# Reading a nanobody's interface with a sigma-70 region 4 domain

A tryptophan, bearing the largest of all side chains, sits on a loop beside helices that display both aromatic and acidic residues. This surface belongs to the target, a bacterial RNA polymerase sigma-70 region 4 domain-containing protein, and the binder is a nanobody. All structures and binding effects here are computed estimates, which only experiments could confirm.

Target sequence: MPDADDLIRRYCSKKDQAAFRRFYQHEAPRLWKYFVARGCDPDTAYDLLSESFLRFIQTVCKNPAAPLPLLYRIALNLRIDLHRRAQHWPVRMDPELLAAIPATESDPLAGETVLKAMQTLHGDEQNLLLMRYWIGLTHAEVAQAIGLPEGTVRRQAAAALHKLRGMLEP

Starting nanobody: QVQLVETGGGLVQPGGSLRLSCTASGFAVEFFTMTWYRQAPGKQRELVAVIYPFPNKTNYTDSVRGRFTISRDNTKNMVYLQMNSLKPEDTAVYYCNVRYSDSWGQGTQVTVSS

Modelled complex:
């Protein structure tokens, strides 16, 4: 989302709920797909989405400069802590609900074969490829989200992509 | 700051109805999974009902399914629990929360007795 910084600054400085709604409407479907691509069932992905945004709004106004890296850093931590909730009711996903979630343009090339190959990679490799190539964060943004130097992210992304291509070659 | 205030509890006869209200501040309820919990004396707090932000889906514990309805009003930033056909076993303090939040309100007492 090209104007994410501006929207979140307006939300933080002026309590602009319409700015937050625009950010949410663009980023929530992408974050949901991120969780599903990481192997979460669709119902769990809704809960993780909601918790990610809860933690985001509690934190983002302290430093609103890089909202997307912050959002995905929060999502990484929740993925690690999936089992700490005592009362979790999955929502049964129905086809009408799935159809209401906007498709991303990166999905047309990511068939079930690519997604299954992604899931065999180490968790760090999965996060890196999903953030960089599926979600479309820049190498700098991924570096901020993961907490690694940008050069390290570039090298690890190239190596992980090479592994993935080897799995997909007939 | 995430804050939640529950109201609308009271004393009611078996078979009666109550509507609980939850006023939220510090966030817009429309974007979050909102929940009602209850805690009866000497028992642990249990999840009663949930409403998801989209696709606006709801779910309930089996003992209240068909009798209770969770809803929200995004304009007023409120969440409701309509409780019909109340039974003595529904007697509890009822709490509203954002799912996975550690912040709890005071709750509202519901007492169902003849």
């Amino acid at each position: 989302m090209p104007d994410a910084d501006d929207l979140i600054r307006r939300y933080c400085s002026k309590k602009d709920q319409a700015a937050f709604r625009r950010f949410y409407q663009h980023e929530a479907p992408r974050l949901w797909k991120y969780f599903v691509a990481r192997g979460c069932d669709p119902d769990t992905a809704y809960d993780l989405l909601s918790e990610s945004f809860l933690r985001f709004i509690q934190t983002v106004c302290k430093n609103p400069a890089a909202p997307l890296p912050l959002l995905y850093r929060i999502a990484l931590n929740l993925r690690i802590d999936l089992h700490r909730r005592a009362q979790h009711w999955p929502v049964r996903m129905d086809p009408e609900l799935l159809a209401a979630i906007p498709a991303t343009e990166s999905d047309p090339l990511a068939g079930e074969t690519v997604l299954k190959a992604m899931q065999t990679l180490h968790g760090d490799e999965q996060n890196l490829l999903l953030m960089r190539y599926w979600i479309g964060l820049t190498h700098a943004e991924v570096a901020q989200a993961i907490g690694l130097p940008e050069g390290t992210v570039r090298r690890q992304a190239a190596a992980a992509l090479h592994k993935l291509r080897g799995m997909l070659e007939p | 700051q995430v804050q939640l205030v529950e109201t609308g509890g009271g004393l009611v006869q078996p078979g009666g109805s109550l509507r609980l209200s939850c006023t939220a501040s510090g966030f817009a309820v429309e974007f979050f999974t909102m929940t009602w919990y209850r805690q009866a004396p000497g028992k642990q707090r249990e999840l009663v009902a949930v409403i998801y932000p989209f696709p606006n889906k709801t779910n309930y514990t089996d003992s209240v399914r068909g009798r209770f309805t969770i809803s929200r009003d995004n304009t007023k930033n409120m969440v409701y629990l309509q409780m019909n056909s109340l039974k003595p076993e529904d007697t509890a303090v009822y709490y509203c929360n954002v799912r996975y939040s550690d912040s709890w309100g005071q709750g509202t007492q519901v007492t169902v007795s003849s």

Residues are numbered sequentially along each chain, not by an antibody scheme. In the starting model, the nanobody's CDR1 loop lies against the target's Phe20, Tyr24, Leu54 and Ile57. CDR2 and the framework meet the target's loop tryptophan, Trp89, while CDR3 reaches its Asp47.

Every mutation is in the nanobody. Each mutant is built from and compared with the reference, meaning the best design so far.

## Phenylalanine 31 to tyrosine

What does adding a hydroxyl to this CDR1 ring do?

The mutant is superior by the score and becomes the reference. Tyr31 still rests against the target's Phe20 and Tyr24 and keeps the backbone hydrogen bond to Tyr24, though it leaves Arg21. The hydroxyl has no evident partner, so the benefit may be indirect: the nanobody's Tyr52, for example, gains a hydrogen bond to the target's Asp43.

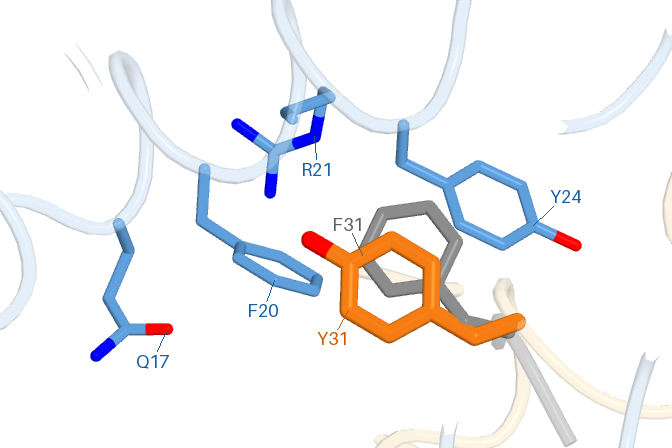
Phenylalanine 31 to tyrosine near the target's Phe20, Arg21 and Tyr24, with the old side chain gray, the new one orange and target residues blue. Only one of the repeated predictions is pictured each time, with dashes for its possible hydrogen bonds; the description keeps to bonds found in a majority of the models.

## Phenylalanine 32 to threonine and arginine 99 to threonine

How does the design respond to threonines in CDR1 and CDR3?

The pair is predicted to be harmless but brings no gain, so the reference stays. Phe32 lies against the target's Ser50 and Leu54, whereas Thr32 only grazes Ser50. Thr99 replaces the arginine's salt bridge to the target's Asp47 with a hydrogen bond, which may partly compensate. The contacts alone do not explain why the losses cost so little.

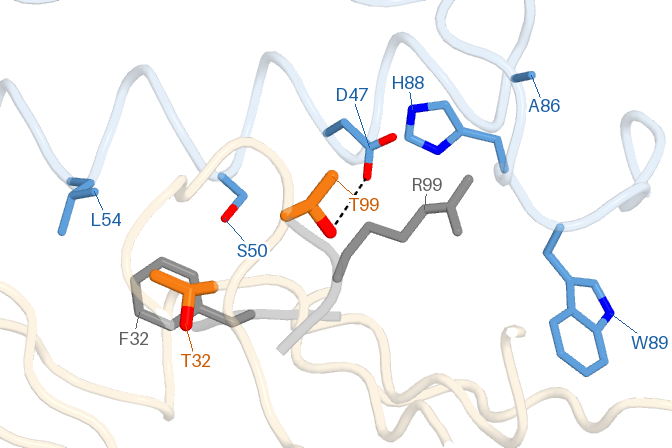
Phenylalanine 32 to threonine and arginine 99 to threonine, with the target's Asp47, Ser50 and Leu54.

## Tyrosine 31 to valine

What happens when a small branched side chain replaces this CDR1 ring?

This mutant is inferior by the score and is set aside. Val31 still touches the target's Phe20 and Tyr24, but the backbone hydrogen bond to Tyr24 disappears, as does the bond from the nanobody's Tyr52 to the target's Asp43. Valine probably offers too little surface to seat the loop as tyrosine does.

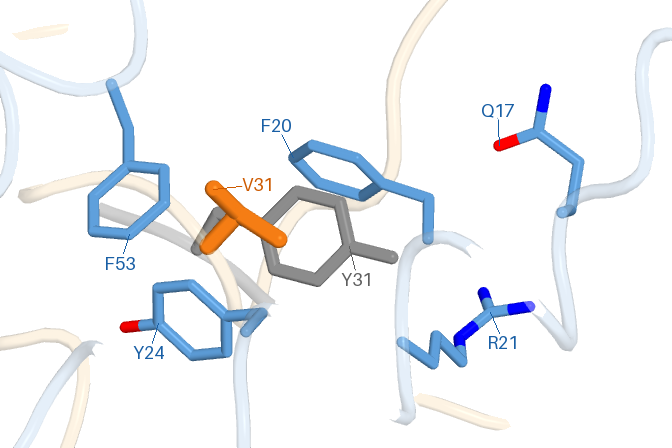
Tyrosine 31 to valine beside the target's Phe20 and Tyr24.

## Tyrosine 31 to phenylalanine and proline 55 to aspartate

How does the original CDR1 ring fare alongside a new acid in CDR2?

The combination is predicted to be harmful and is dropped. Phe31 regains the target's Arg21 but loses the backbone hydrogen bond to Tyr24. Position 55 gives up contact with the target's Ala100 and just brushes Asp94, a like charge. Undoing the earlier gain could explain the result, so the aspartate's share is uncertain.

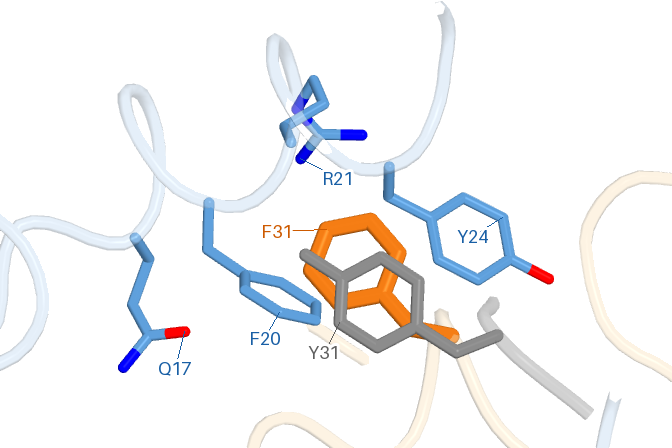
Tyrosine 31 to phenylalanine beside the target's Phe20, Arg21 and Tyr24.

## Glutamate 30 to leucine, tyrosine 31 to glutamate and proline 55 to phenylalanine

What follows from moving CDR1's negative charge along and adding a ring to CDR2?

The mutant is far inferior by the score, and the reference stands. No reliable binding arrangement emerges, so its contacts cannot be read. Leucine cannot form Glu30's salt bridge to the target's Arg21, and glutamate seems a poor partner for the target's Phe20 and Tyr24. Replacing Pro55 may also reshape CDR2.

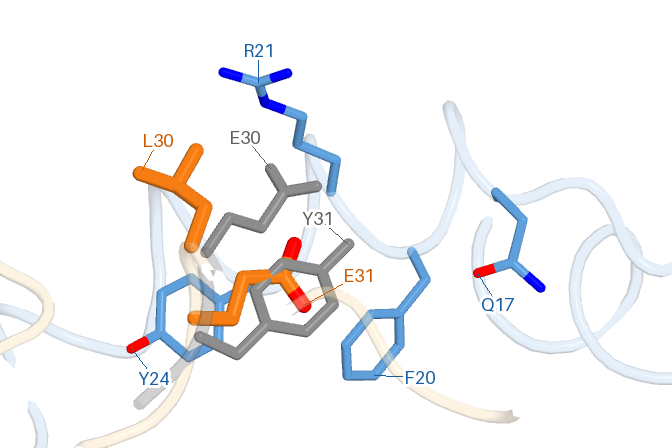
Glutamate 30 to leucine and tyrosine 31 to glutamate, with the target's Phe20, Arg21 and Tyr24.

## Tyrosine 52 to aspartate

What is the effect of an acid at this CDR2 position?

It is predicted to be very harmful and is not kept. Tyr52 hydrogen-bonds to the target's Asp43 and leans on Tyr46, while the mutant cannot be placed on the target with confidence. Aspartate likely removes that packing and brings negative charge toward an already acidic helix.

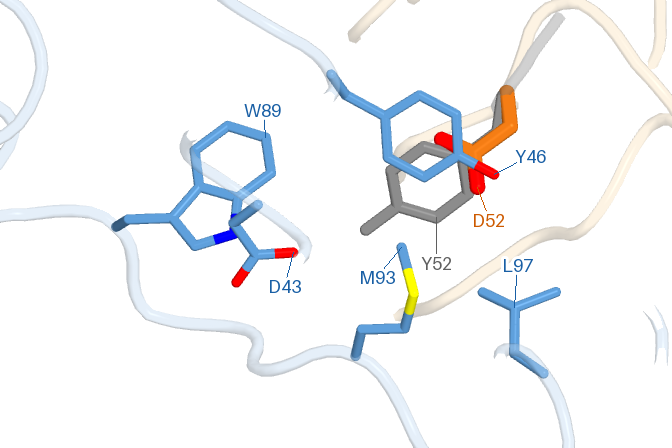
Tyrosine 52 to aspartate, overlaid on the reference's pose, near the target's Asp43 and Tyr46.

## Threonine 33 to serine

How does removing a methyl group from CDR1 affect the design?

The mutation is predicted to be helpful, and Ser33 joins the reference. Thr33 makes only glancing contact with the target's Tyr46 and Ser50, whereas Ser33 forms a backbone hydrogen bond to Ser50. In this setting, the smaller residue may let the loop settle closer to the helix.

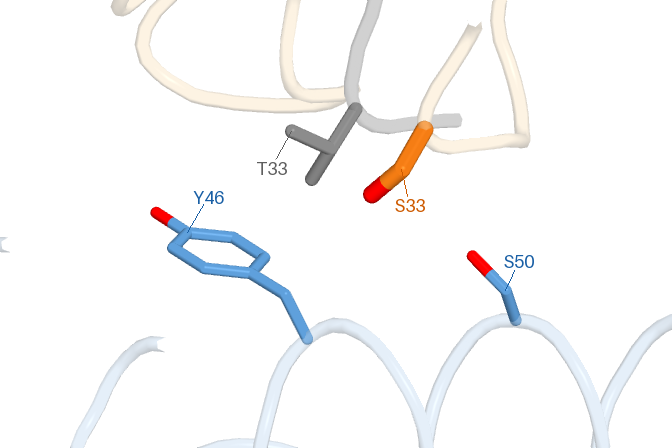
Threonine 33 to serine beside the target's Tyr46 and Ser50.

## Tyrosine 52 to arginine, asparagine 56 to glycine and lysine 57 to arginine

What do arginines and a glycine do to CDR2?

Together they are superior by the score, and all are carried forward. Arg52 keeps the tyrosine's contact with the target's Tyr46, forms salt bridges to Asp43 and Asp47, and hydrogen-bonds to Asp43's backbone. Arg57 also pairs with Asp43, where lysine has no steady contact. Position 56 has no steady partner before or after.

The nanobody shifts, and its Ser33 gains a hydrogen bond to the target's Asp47. Its Glu30 loses the target's Arg21, and its Leu47 and Val50 leave Trp89. Matching the acidic helix with positive charge plausibly outweighs these losses, though this mutant cannot apportion the credit.

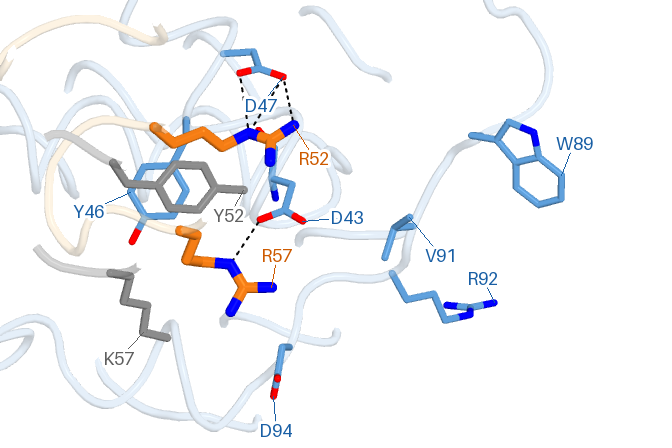
Tyrosine 52 to arginine and lysine 57 to arginine, with the target's Asp43, Tyr46 and Asp47.

## Phenylalanine 27 to glutamate, phenylalanine 32 to glycine and tyrosine 100 to asparagine

How does the interface respond when these CDR1 and CDR3 rings are replaced?

By the score the mutant is far inferior, so it is discarded. Gly32 cannot reproduce phenylalanine's packing against the target's Phe53 and Leu54. Glu27 gains a hydrogen bond to the target's Gln58, and Asn100 gains one to Asp47 while leaving Glu51. The nanobody moves, and its Ser33 loses Asp47. The new polar contacts apparently do not repay what is lost.

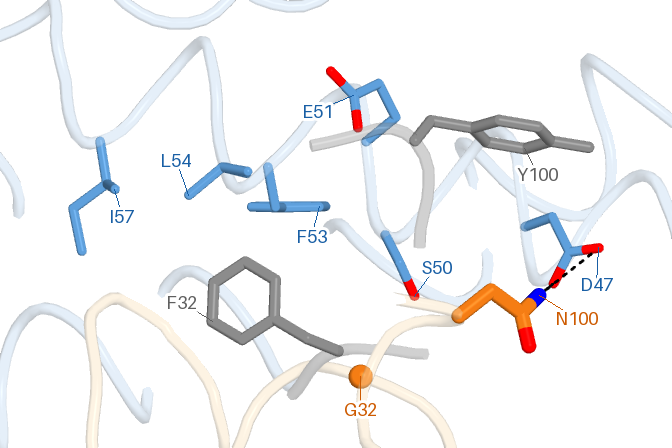
Phenylalanine 32 to glycine and tyrosine 100 to asparagine, with the target's Asp47, Glu51, Phe53 and Leu54.

## Valine 50 to isoleucine, arginine 52 to lysine and proline 53 to phenylalanine

What happens when CDR2 gains hydrophobic bulk and swaps one base for another?

The set is predicted to be very harmful, leaving the reference unchanged. In a shifted pose, Ile50 reaches the target's Trp89, and Phe53 adds Leu49 to the proline's contact with Tyr46. Lys52, however, lies against the target's Val91, without arginine's salt bridges to Asp43 and Asp47. Keeping the charge does not preserve the network here, although the bulkier neighbors may be responsible.

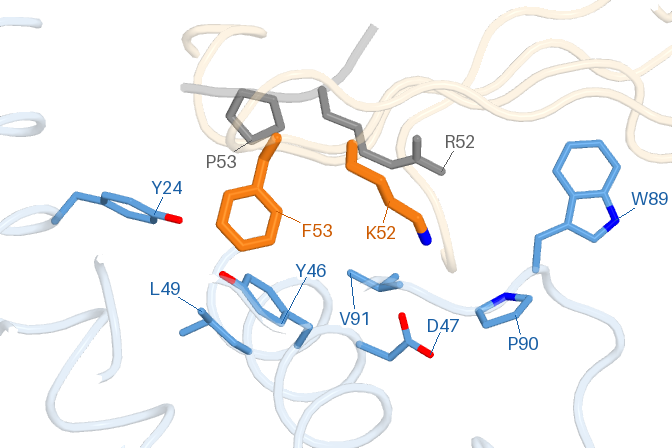
Arginine 52 to lysine and proline 53 to phenylalanine, with the target's Tyr46, Asp47, Leu49 and Val91.

## Phenylalanine 32 to leucine and aspartate 102 to glycine

What comes of a smaller hydrophobic residue in CDR1 and the removal of a CDR3 acid?

The pair is predicted to be helpful, and both enter the reference. Leu32 keeps the target's Leu54 but gives up Ser50 and Phe53. As the pose adjusts, the nanobody's Phe27 settles against the target's Phe20 and Ile57, while its Tyr31 loses the backbone bond to Tyr24. Position 102 has no steady contact in either form. A better CDR1 fit or less negative charge near an acidic target could explain the gain.

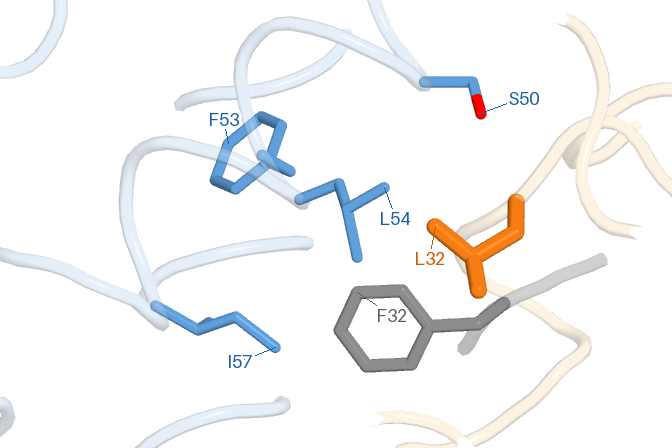
Phenylalanine 32 to leucine beside the target's Ser50, Phe53, Leu54 and Ile57.

## Tyrosine 31 to phenylalanine, serine 33 to threonine and arginine 52 to tyrosine

How do these starting residues perform in the current CDR1 and CDR2?

They are far inferior by the score and are not retained. Tyr52 hydrogen-bonds to the target's Asp43 but cannot form salt bridges, and the nanobody's Arg57 loses its own bridge to Asp43. Thr33 trades the target's Asp47 for the backbone of Tyr46, while Phe31 adds contact with Arg21. The weakened hold on the aspartates is a likely cause.

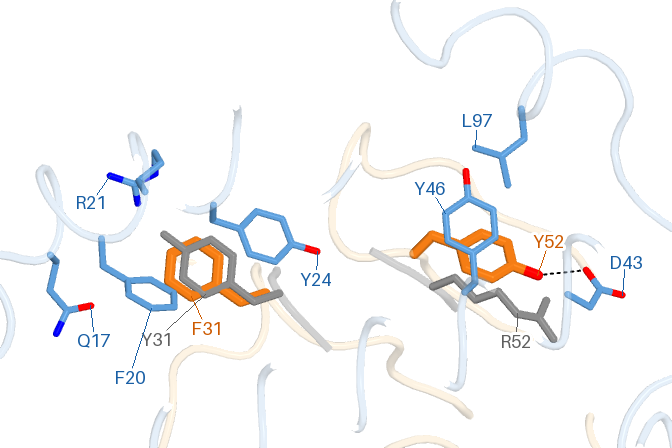
Arginine 52 to tyrosine and tyrosine 31 to phenylalanine, with the target's Phe20, Tyr24, Asp43 and Tyr46.

## Serine 33 to threonine

What does this CDR1 reversion do by itself?

It is predicted to be harmless, with no clear change, and the reference keeps serine. Thr33 preserves the hydrogen bond to the target's Asp47 and the backbone bond to Ser50. Serine's earlier advantage seems to depend on context, since either small hydroxyl residue now fits.

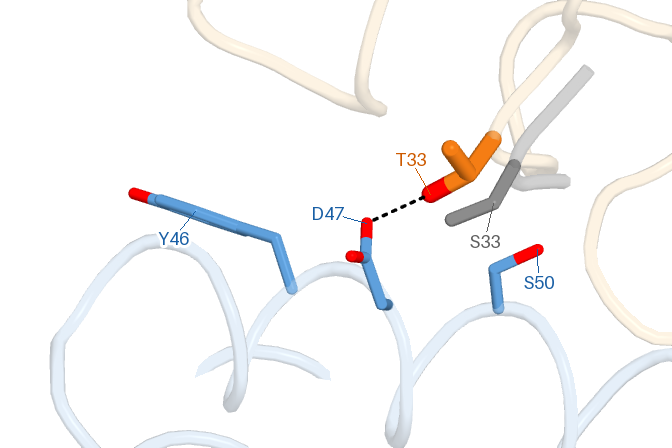
Serine 33 to threonine beside the target's Tyr46, Asp47 and Ser50.

## Serine 33 to leucine, proline 53 to valine and arginine 57 to phenylalanine

How do these hydrophobic replacements in CDR1 and CDR2 fare?

The mutant is far inferior by the score and is set aside. Its position on the target is too uncertain to show contacts. Leucine lacks Ser33's hydroxyl for the target's Asp47, and phenylalanine lacks Arg57's charge for Asp43. Pro53 has little contact to lose but may shape the loop. Any of these could contribute.

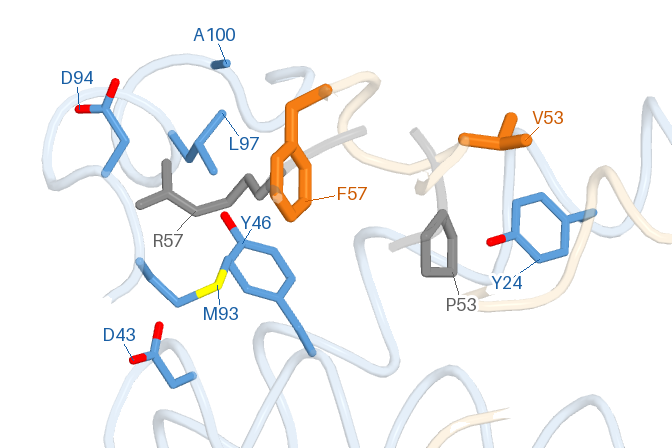
Proline 53 to valine and arginine 57 to phenylalanine, with the target's Tyr24, Asp43, Tyr46 and Leu97.

## Arginine 52 to tyrosine

What does this CDR2 reversion do by itself?

The mutation is predicted to be harmful, so arginine stays. Tyr52 still lies against the target's Asp43 and Tyr46, but the salt bridges and the bond to Asp43's backbone are gone. New packing by the nanobody's Phe54 apparently cannot replace them. This isolates arginine's value, and the steeper fall with Phe31 and Thr33 suggests that those reversions together add a further cost.

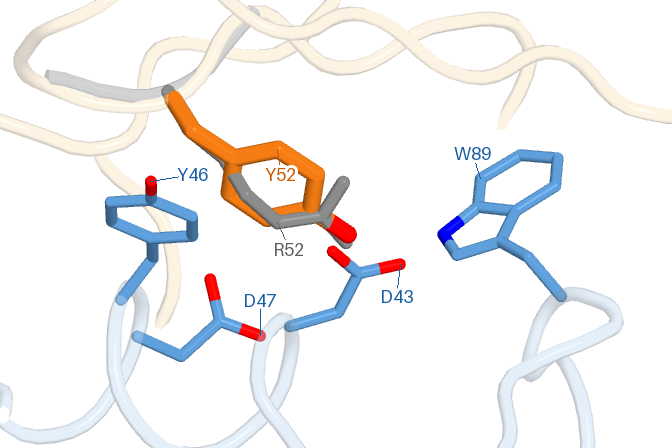
Arginine 52 to tyrosine beside the target's Asp43, Tyr46 and Asp47.

## Phenylalanine 27 to tryptophan and serine 33 to alanine

What follows when CDR1 gains a larger ring and loses a hydroxyl?

The predicted effect is very harmful, and neither mutation is kept. Trp27 holds the target's Ile57 but exchanges Phe20 for Gln58. Ala33 retains the backbone bond to the target's Ser50 and loses Asp47, while the nanobody's Arg52 loses packing against Asp43 and Asp47. The hydroxyl may help organize this region, but the larger ring could also displace it.

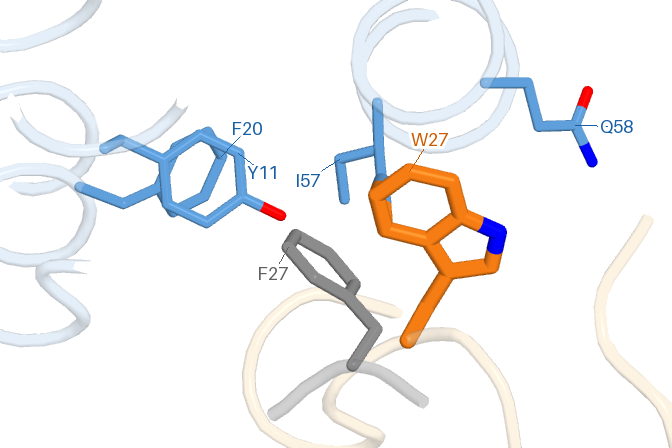
Phenylalanine 27 to tryptophan beside the target's Phe20, Ile57 and Gln58.

## Valine 50 to arginine

How does another arginine in CDR2 affect the design?

By the score it is inferior, and the reference keeps valine. Val50 rests on the target's Trp89, whereas Arg50 forms salt bridges to Asp43 and Asp47. The nanobody's Arg52 then loses packing against those residues and its bond to Asp43's backbone. The arginines appear to compete for the same partners.

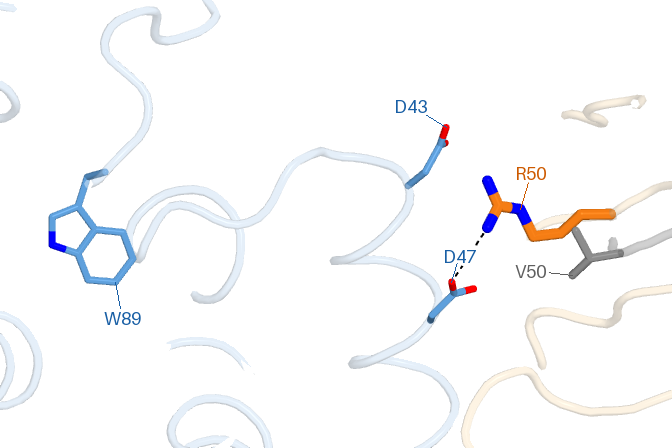
Valine 50 to arginine, with the target's Asp43, Asp47 and Trp89.

## Tyrosine 100 to arginine

What is the effect of an additional arginine in CDR3?

It is predicted to be very harmful and is not adopted. Tyr100 lies against the target's Asp47. Arg100 adds a salt bridge there but also approaches the target's Arg85, a like charge. The nanobody's Arg52 and Arg57 lose packing on the target's Asp47 and Tyr46, respectively. Repulsion and crowding probably outweigh the new bridge.

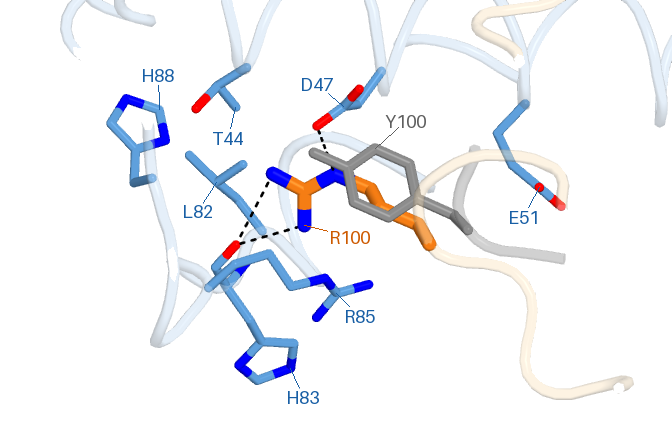
Tyrosine 100 to arginine, with the target's Asp47, Glu51 and Arg85.

## The resulting design and what the target wants

The best design is the reference established by phenylalanine 32 to leucine and aspartate 102 to glycine. It also carries Tyr31, Ser33, Arg52, Gly56 and Arg57. It is far superior to the start by the score, and its interface is predicted with confidence.

Final nanobody: QVQLVETGGGLVQPGGSLRLSCTASGFAVEYLSMTWYRQAPGKQRELVAVIRPFPGRTNYTDSVRGRFTISRDNTKNMVYLQMNSLKPEDTAVYYCNVRYSGSWGQGTQVTVSS

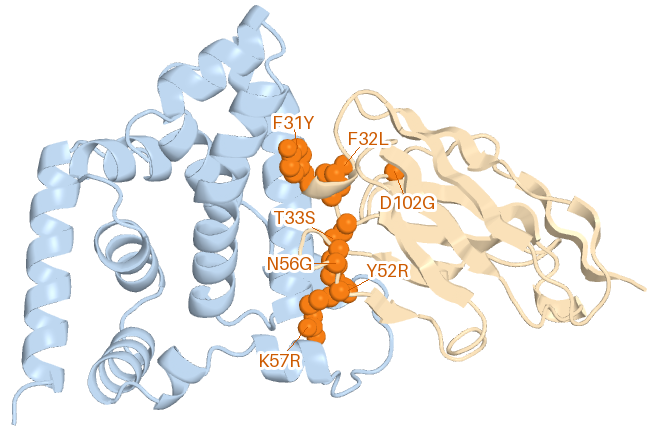
The final complex, with the target pale blue, the nanobody pale orange and side chains that differ from the start as orange spheres.

The predictions favor well-placed arginines facing the target's Asp43 and Asp47. The nanobody's Arg52 reaches both and has the clearest support, with Arg57 and Arg99 pairing alongside it. A small hydroxyl residue at position 33, serine or threonine, completes this polar center.

They also favor hydrophobic packing around it. The nanobody's Tyr31 suits the target's Phe20 and Tyr24, its Phe27 meets Phe20 and Ile57, and its Leu32 covers Leu54, although leucine's benefit is never separated from that of Gly102. The nanobody's Leu47, Val50, Asn59 and Thr61 rest against the target's Trp89, and its Tyr100 lies on Asp47.

The predictions disfavor aspartate at position 52, valine at position 31, and combinations that strip away the hydroxyl at 33 or several aromatic rings at once. They also disfavor extra arginines at 50 or 100, where a new salt bridge comes at the expense of existing contacts.